# Fitting a two-helix minibinder to an acidic helix on a sea cucumber lectin

The chemical problem at this site was to cover a small nonpolar patch while satisfying the carboxylates around it. The target was a putative alpha-N-acetylgalactosamine-specific lectin-like protein from Stichopus japonicus, and the starting binder had 67 residues. Every structure and effect described here came from computation, with no experimental confirmation.

Target sequence: MYWISDYMLTWSEAVDRCHNSSNNGHLVHIDNEEENTEVYAILYEANRGYEYIWIGIHDSEKEGVWTYEDGSNLTYVNWGNGEPTGGWGYEEDCGVIRFGDYNDITCEEKYRFCCEYYVVIE

Starting binder: AKRLSLRRILKDLKKALRFFAIVIGILIFKLNNSKNPETRKKYISMIKSYIERYKKASKKLEELEKQ

On the target helix, T37, Y40, A41, I42 and Y44 lay among the glutamates E33, E34, E38 and E45. The binder's first helix laid F19, I22, I26 and L27 along this surface, flanked by R18 and K30, while its second helix contributed Y43, M46, Y50 and R53. Each candidate was made from, and compared with, the best design so far, called the template.

## The binder's periphery

The first candidate combined A1L, K2S and T39K, and its predicted affinity came out ahead of the starting design's. None of these binder positions touched the target steadily before or after, and binder Y43 lost its hydrogen bond to target E33, so the contacts did not explain the gain. The extra lysine may have suited an acidic partner, but K2S removed another, and no edit was tested alone. All three were carried into the template.

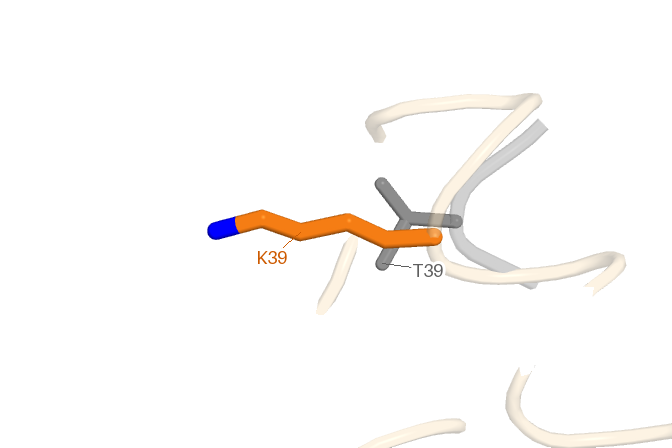
T39K, with no target residue near enough to draw; in the close-ups, old side chains are gray, new ones orange and target residues blue. Throughout, dashed lines are the polar contacts of just the one model drawn; the discussion ignores those that don't recur across predictions.

## Around target E33, T37 and A41

With L27V, K30Q and Y43R, binding was predicted to be far poorer. In the template, L27 had rested on target T37, K30 had formed a salt bridge with target E33, and Y43 had packed against that same glutamate. The candidate could not be placed reliably on the target, so its new contacts were unknown. A shorter side chain at 27 and a neutral one at 30 plausibly cost more than the arginine could repay.

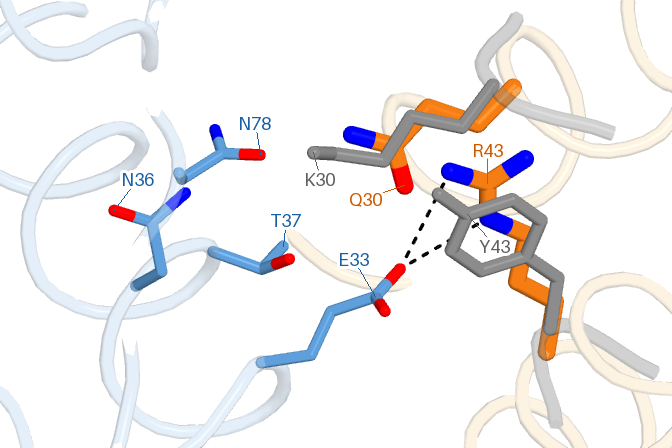
K30Q and Y43R near target E33, N36, T37 and N78.

Versus the template, V23A was probably a much weaker binder. The valine had only grazed target T37 and A41, yet trimming it to alanine left the model without a dependable arrangement. Such light contact did not account for so large an effect. Perhaps the valine filled space between its binder neighbours and helped shape the nonpolar face.

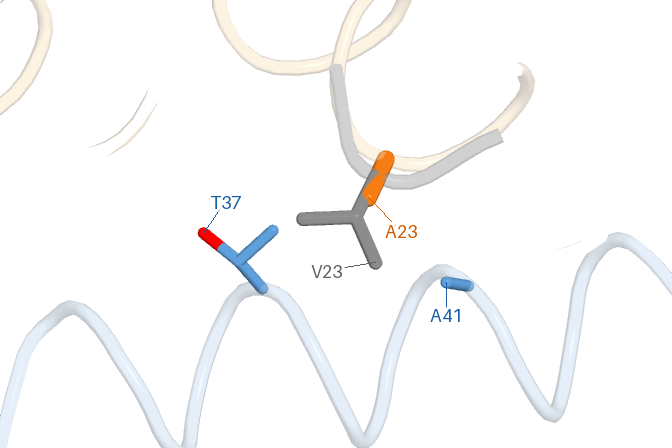
V23A beside target T37 and A41.

Together, R18E, V23H and I26F were a strongly affinity-reducing change in the prediction. R18 had paired with target E45, V23 had sat at the edge of contact, and I26 had lain across target T37, Y40 and A41. No convincing complex emerged. Charge repulsion and crowding by the new rings were both reasonable suspects, but could not be separated.

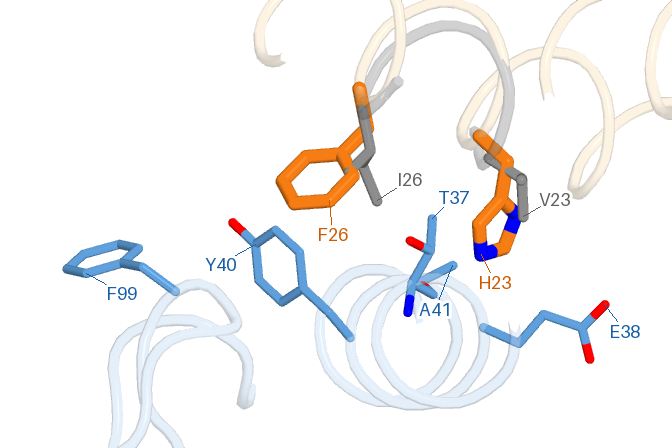
I26F and V23H, overlaid on the template's pose, with target T37, E38, Y40, A41 and F99.

The computed affinity of I26N came out far behind, and its docking was uncertain. Asparagine is not much smaller than isoleucine, but its amide needs hydrogen-bond partners. The methyl groups of target T37 and A41 and the ring face of Y40 offered few, which suggested that this spot needed a hydrocarbon side chain.

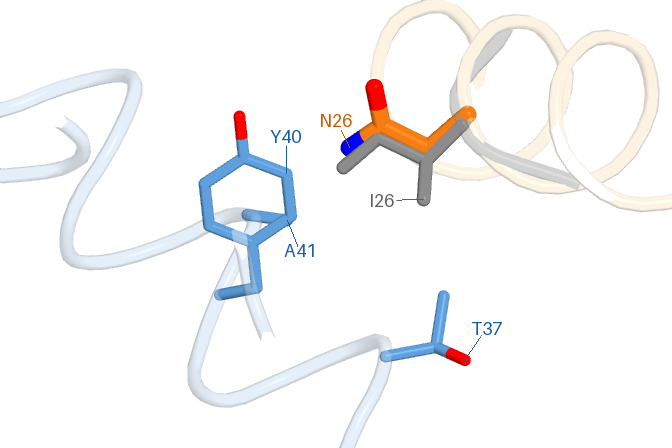
I26N, overlaid on the template's pose, with target T37, Y40 and A41.

## The glutamates and the patch between them

If R18E, F19I and R53Q were made, binding was likely to be much poorer. Here the model did retain an interpretable complex. E18 put a negative charge beside target E45, replacing a salt bridge, and Q53 gave up the arginine's bridges to target E34 and E38. Binder Y50 also lost hold of E34.

Meanwhile, I19 touched target A41, I42 and E45, whereas the phenylalanine had touched E38, A41 and I42. Binder K15 picked up a salt bridge to E45, and V23 settled against target T37 and E38. These gains evidently did not compensate. Damaged charge pairing was a likely explanation, although this candidate could not apportion blame.

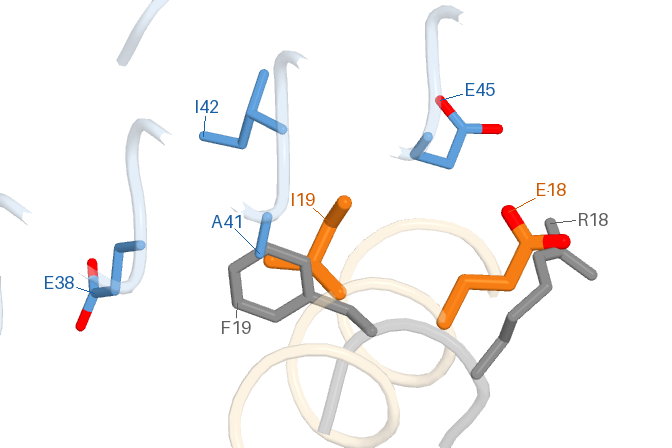
F19I and R18E with target E38, A41, I42 and E45.

The candidate carrying R18A, F19E and R53K was probably a far weaker binder than the template, and had no trustworthy position on the target. Alanine could not reproduce R18's bridge to target E45, and glutamate brought charge to where F19 had covered target A41 and I42, close to E38. Lysine kept the charge at 53, but its own effect could not be read.

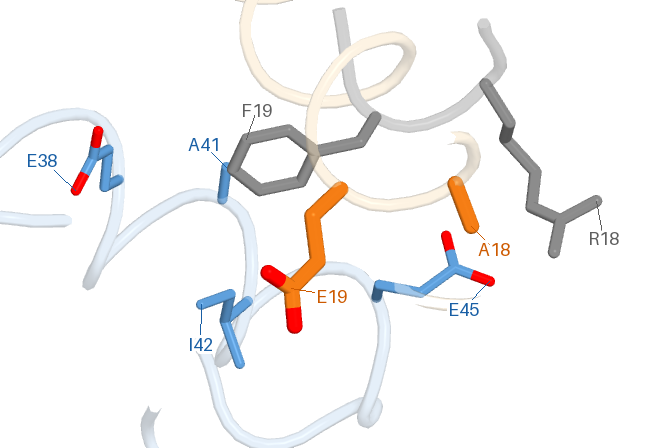
F19E and R18A with target E38, A41, I42 and E45.

F19L, I26E and K30Y made a sharply affinity-reducing combination in the model, which settled on no clear binding mode. Leucine kept position 19 nonpolar. However, I26E put a carboxylate where isoleucine had covered target T37, Y40 and A41, and K30Y removed the charge facing target E33. Either might have been enough.

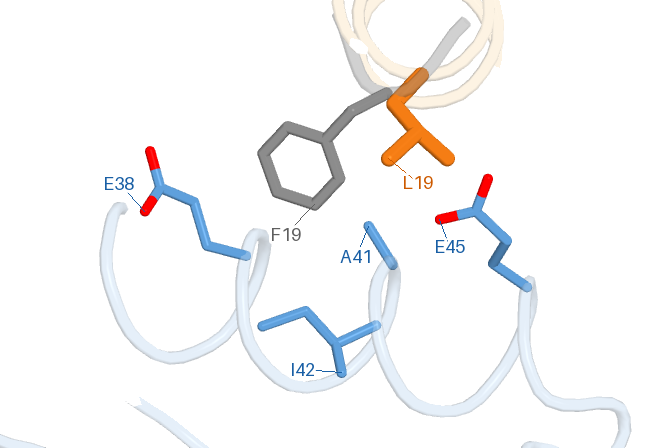
F19L, overlaid on the template's pose, with target E38, A41, I42 and E45.

The predicted affinity with K30N, Y43R and Y50R fell well behind the template's, and the complex was too uncertain to read. K30 and Y43 had engaged target E33, while Y50 had both packed against and hydrogen-bonded to target E34 and E38. The candidate was more positive overall, so attraction to an acidic surface was apparently no substitute for particular side chains in particular places.

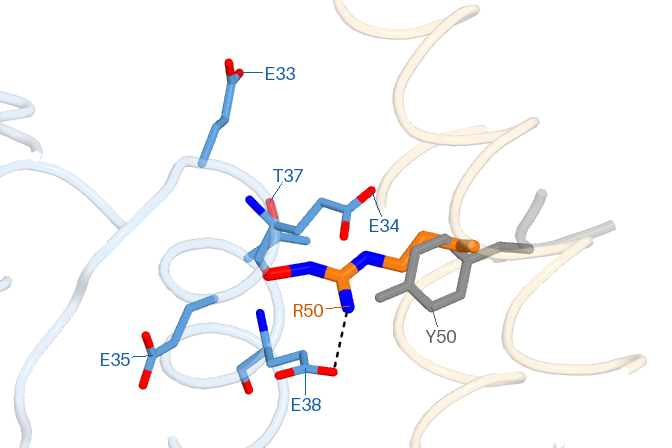
Y50R near target E33, E34, E35, T37 and E38.

With I22F alone, binding was expected to be much poorer. In the template, the isoleucine had fitted against target A41, Y44 and E45. The phenylalanine version did not dock convincingly. Since both residues are hydrophobic, shape was the likelier problem: a broad, rigid ring may have held the helices apart over the small alanine.

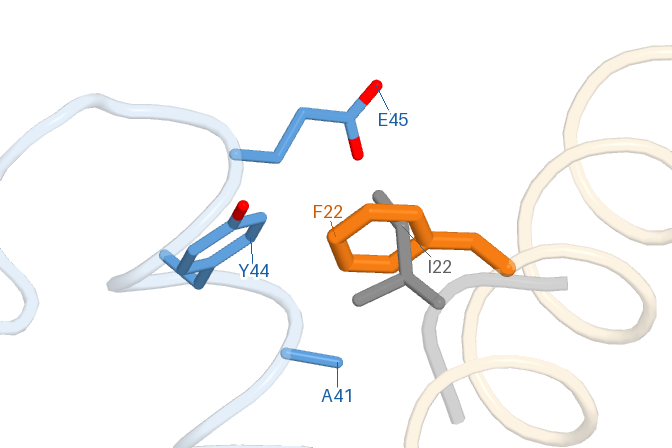
I22F against target A41, Y44 and E45.

## The E33, E34 and E38 side of the target

Versus the template, R53H was probably the weaker binder. Arginine had bridged to target E34 and E38, whereas histidine made no lasting contact. Histidine is shorter and mostly uncharged at neutral pH, so it presumably lacked both the reach and the charge for that job.

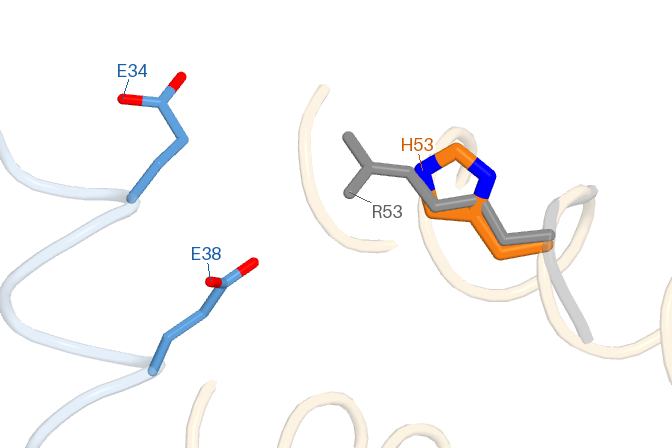
R53H with target E34 and E38.

L27F was modelled as a strongly affinity-reducing edit. Leucine had leaned on target T37, and with phenylalanine the binder's placement became unreliable. As at position 22, the inference was that a close approach between helices left little room for an aromatic ring.

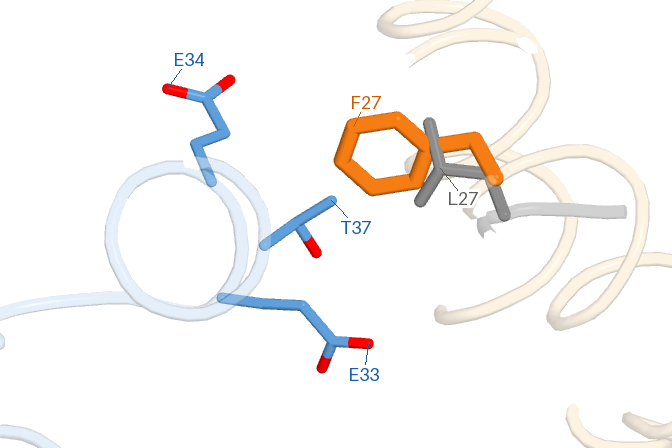
L27F near target E33, E34 and T37.

The computed affinity of the K30H, Y50F and R53Q candidate came out far behind. No well-defined complex was found. These edits removed the charge that had paired with target E33, along with the hydroxyl and guanidinium groups that had engaged target E34 and E38. Stripping so many partners from the acidic cluster plausibly explained the loss, without singling out any one.

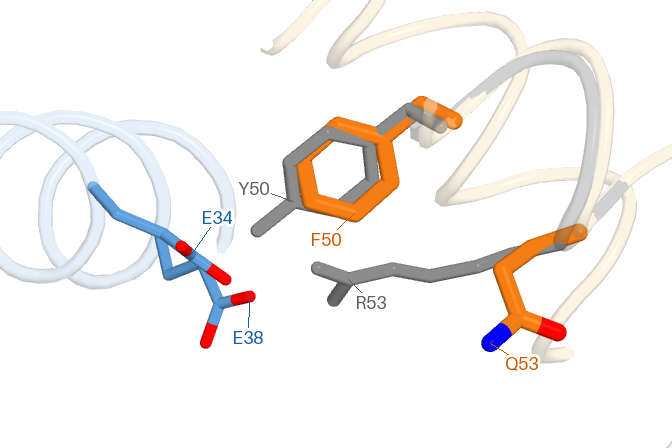
Y50F and R53Q, overlaid on the template's pose, with target E34 and E38.

## Across the two binder helices

If I22V, V23T and K30E were made, binding was likely to be far poorer. The model gave no secure placement. Valine shortened the side chain that had met target A41, Y44 and E45, threonine added polarity near target T37 and A41, and glutamate reversed the charge facing target E33. The reversal was the most obvious chemical conflict, though it was not isolated.

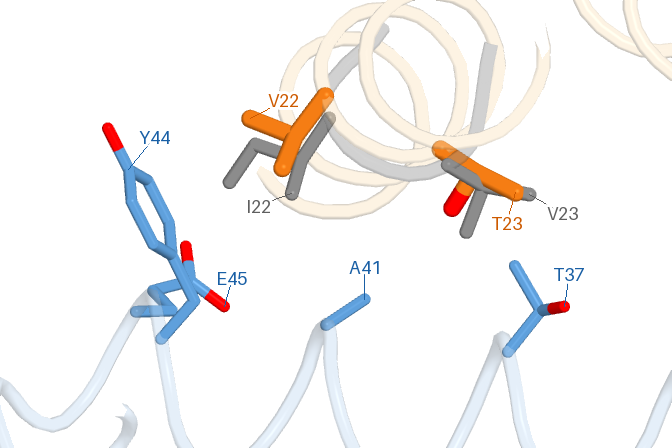
I22V and V23T, overlaid on the template's pose, with target T37, A41, Y44 and E45.

The candidate with L4K, F19L and E62K was probably a much weaker binder than the template. L19 kept the phenylalanine's contacts with target A41 and I42 but not E38, while binder V23 came to rest on target T37 and E38. Positions 4 and 62 had no steady target contact in either form. These modest shifts did not explain the large drop, and leucine could not be blamed separately from the lysines.

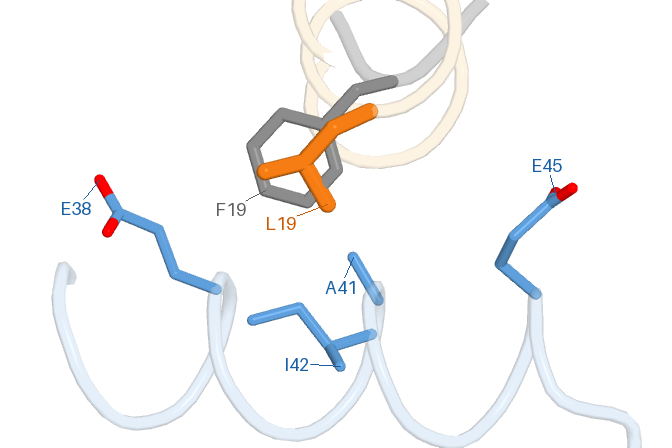
F19L with target E38, A41, I42 and E45.

I26V, Y43H and Y50F together were predicted to reduce affinity greatly, leaving the geometry unresolved. Each edit looked conservative. Still, valine offered less surface to target T37, Y40 and A41, histidine changed the ring beside target E33, and phenylalanine could not hydrogen-bond to target E34 or E38. One loss may have dominated, or several may have added up.

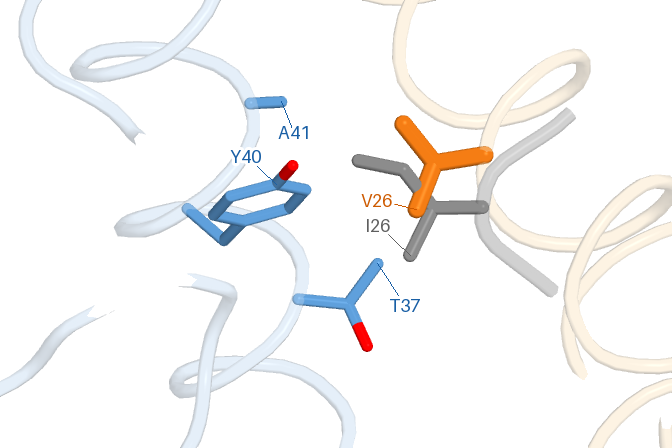
I26V over target T37, Y40 and A41.

The predicted affinity of F19I alone came out ahead of the template's. Where phenylalanine had packed on target E38, A41 and I42, isoleucine packed on I42 and E45. Binder V23 now met E38, and binder K15 and R18 lay against E45, although binder M46 lost contact with target E33.

The smaller, branched side chain may have let its neighbours settle closer. Size alone was not an established explanation, since leucine had appeared only in candidates that fared badly. The result also suggested that the earlier loss with R18E, F19I and R53Q arose from the arginine replacements. F19I joined the template.

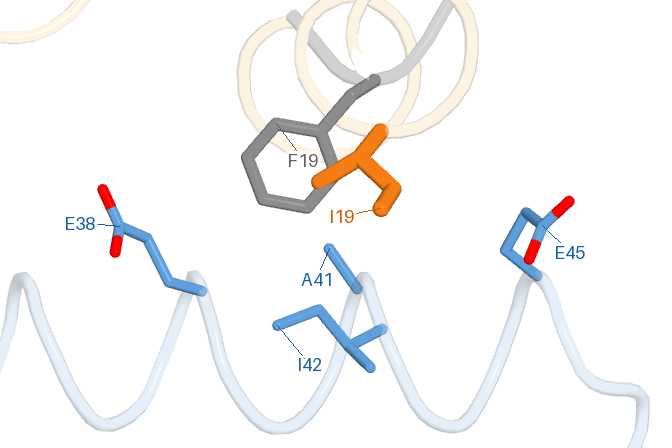
F19I with target E38, A41, I42 and E45.

With Y50F made on this new template, binding was expected to be much poorer. The ring still packed against target E34 and E38, but the hydrogen bonds were gone. Elsewhere, binder I19 gained contact with target A41 and M46 with target E33, while binder K15 and R18 lost their packing on target E45 and Y43 on E33. Because only a hydroxyl had been removed, the inference was that it satisfied the carboxylates and helped position the whole interface.

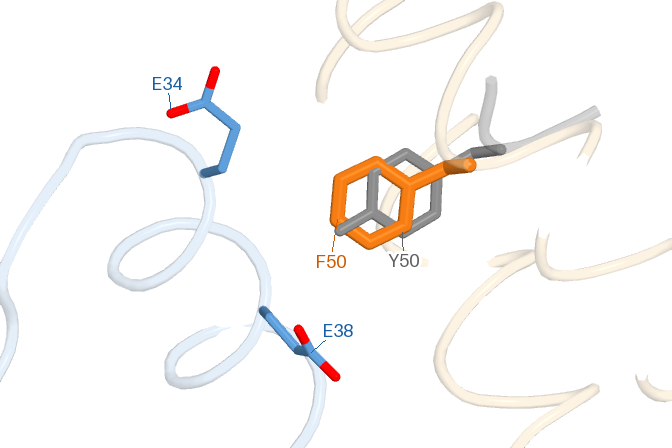
Y50F with target E34 and E38.

## What this surface asked of a binder

The best design overall carried A1L, K2S, T39K and F19I, and was predicted to bind far better than the start, with a confidently modelled interface. In that model, target E33 formed salt bridges with binder K30 and K42 and a hydrogen bond with binder Y43.

Final binder: LSRLSLRRILKDLKKALRIFAIVIGILIFKLNNSKNPEKRKKYISMIKSYIERYKKASKKLEELEKQ

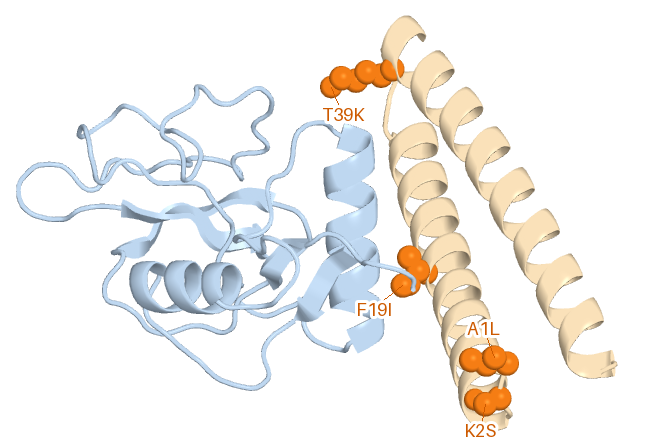
The final complex, with the target pale blue, the binder pale orange and side chains that differ from the start as orange spheres.

The predictions favored a closely fitted aliphatic strip on the binder's first helix: I19 against target I42 and E45, I22 against A41, Y44 and E45, V23 against E38, I26 over T37, Y40 and A41, and L27 on T37. Single edits argued against aromatic rings at binder positions 22 and 27, trimming 23 to alanine, and a polar amide at 26.

Around that strip, the predictions favored well-placed partners for the target's glutamates. The clearest cases were the hydroxyl of binder Y50 and the long, charged side chain of R53, both directed at target E34 and E38. Binder R18 facing target E45, and K30 and Y43 facing E33, also looked worth keeping, although they were only ever changed in combination. The modelled results discouraged placing acidic residues on this face, or adding positive charge at the expense of a fitted contact.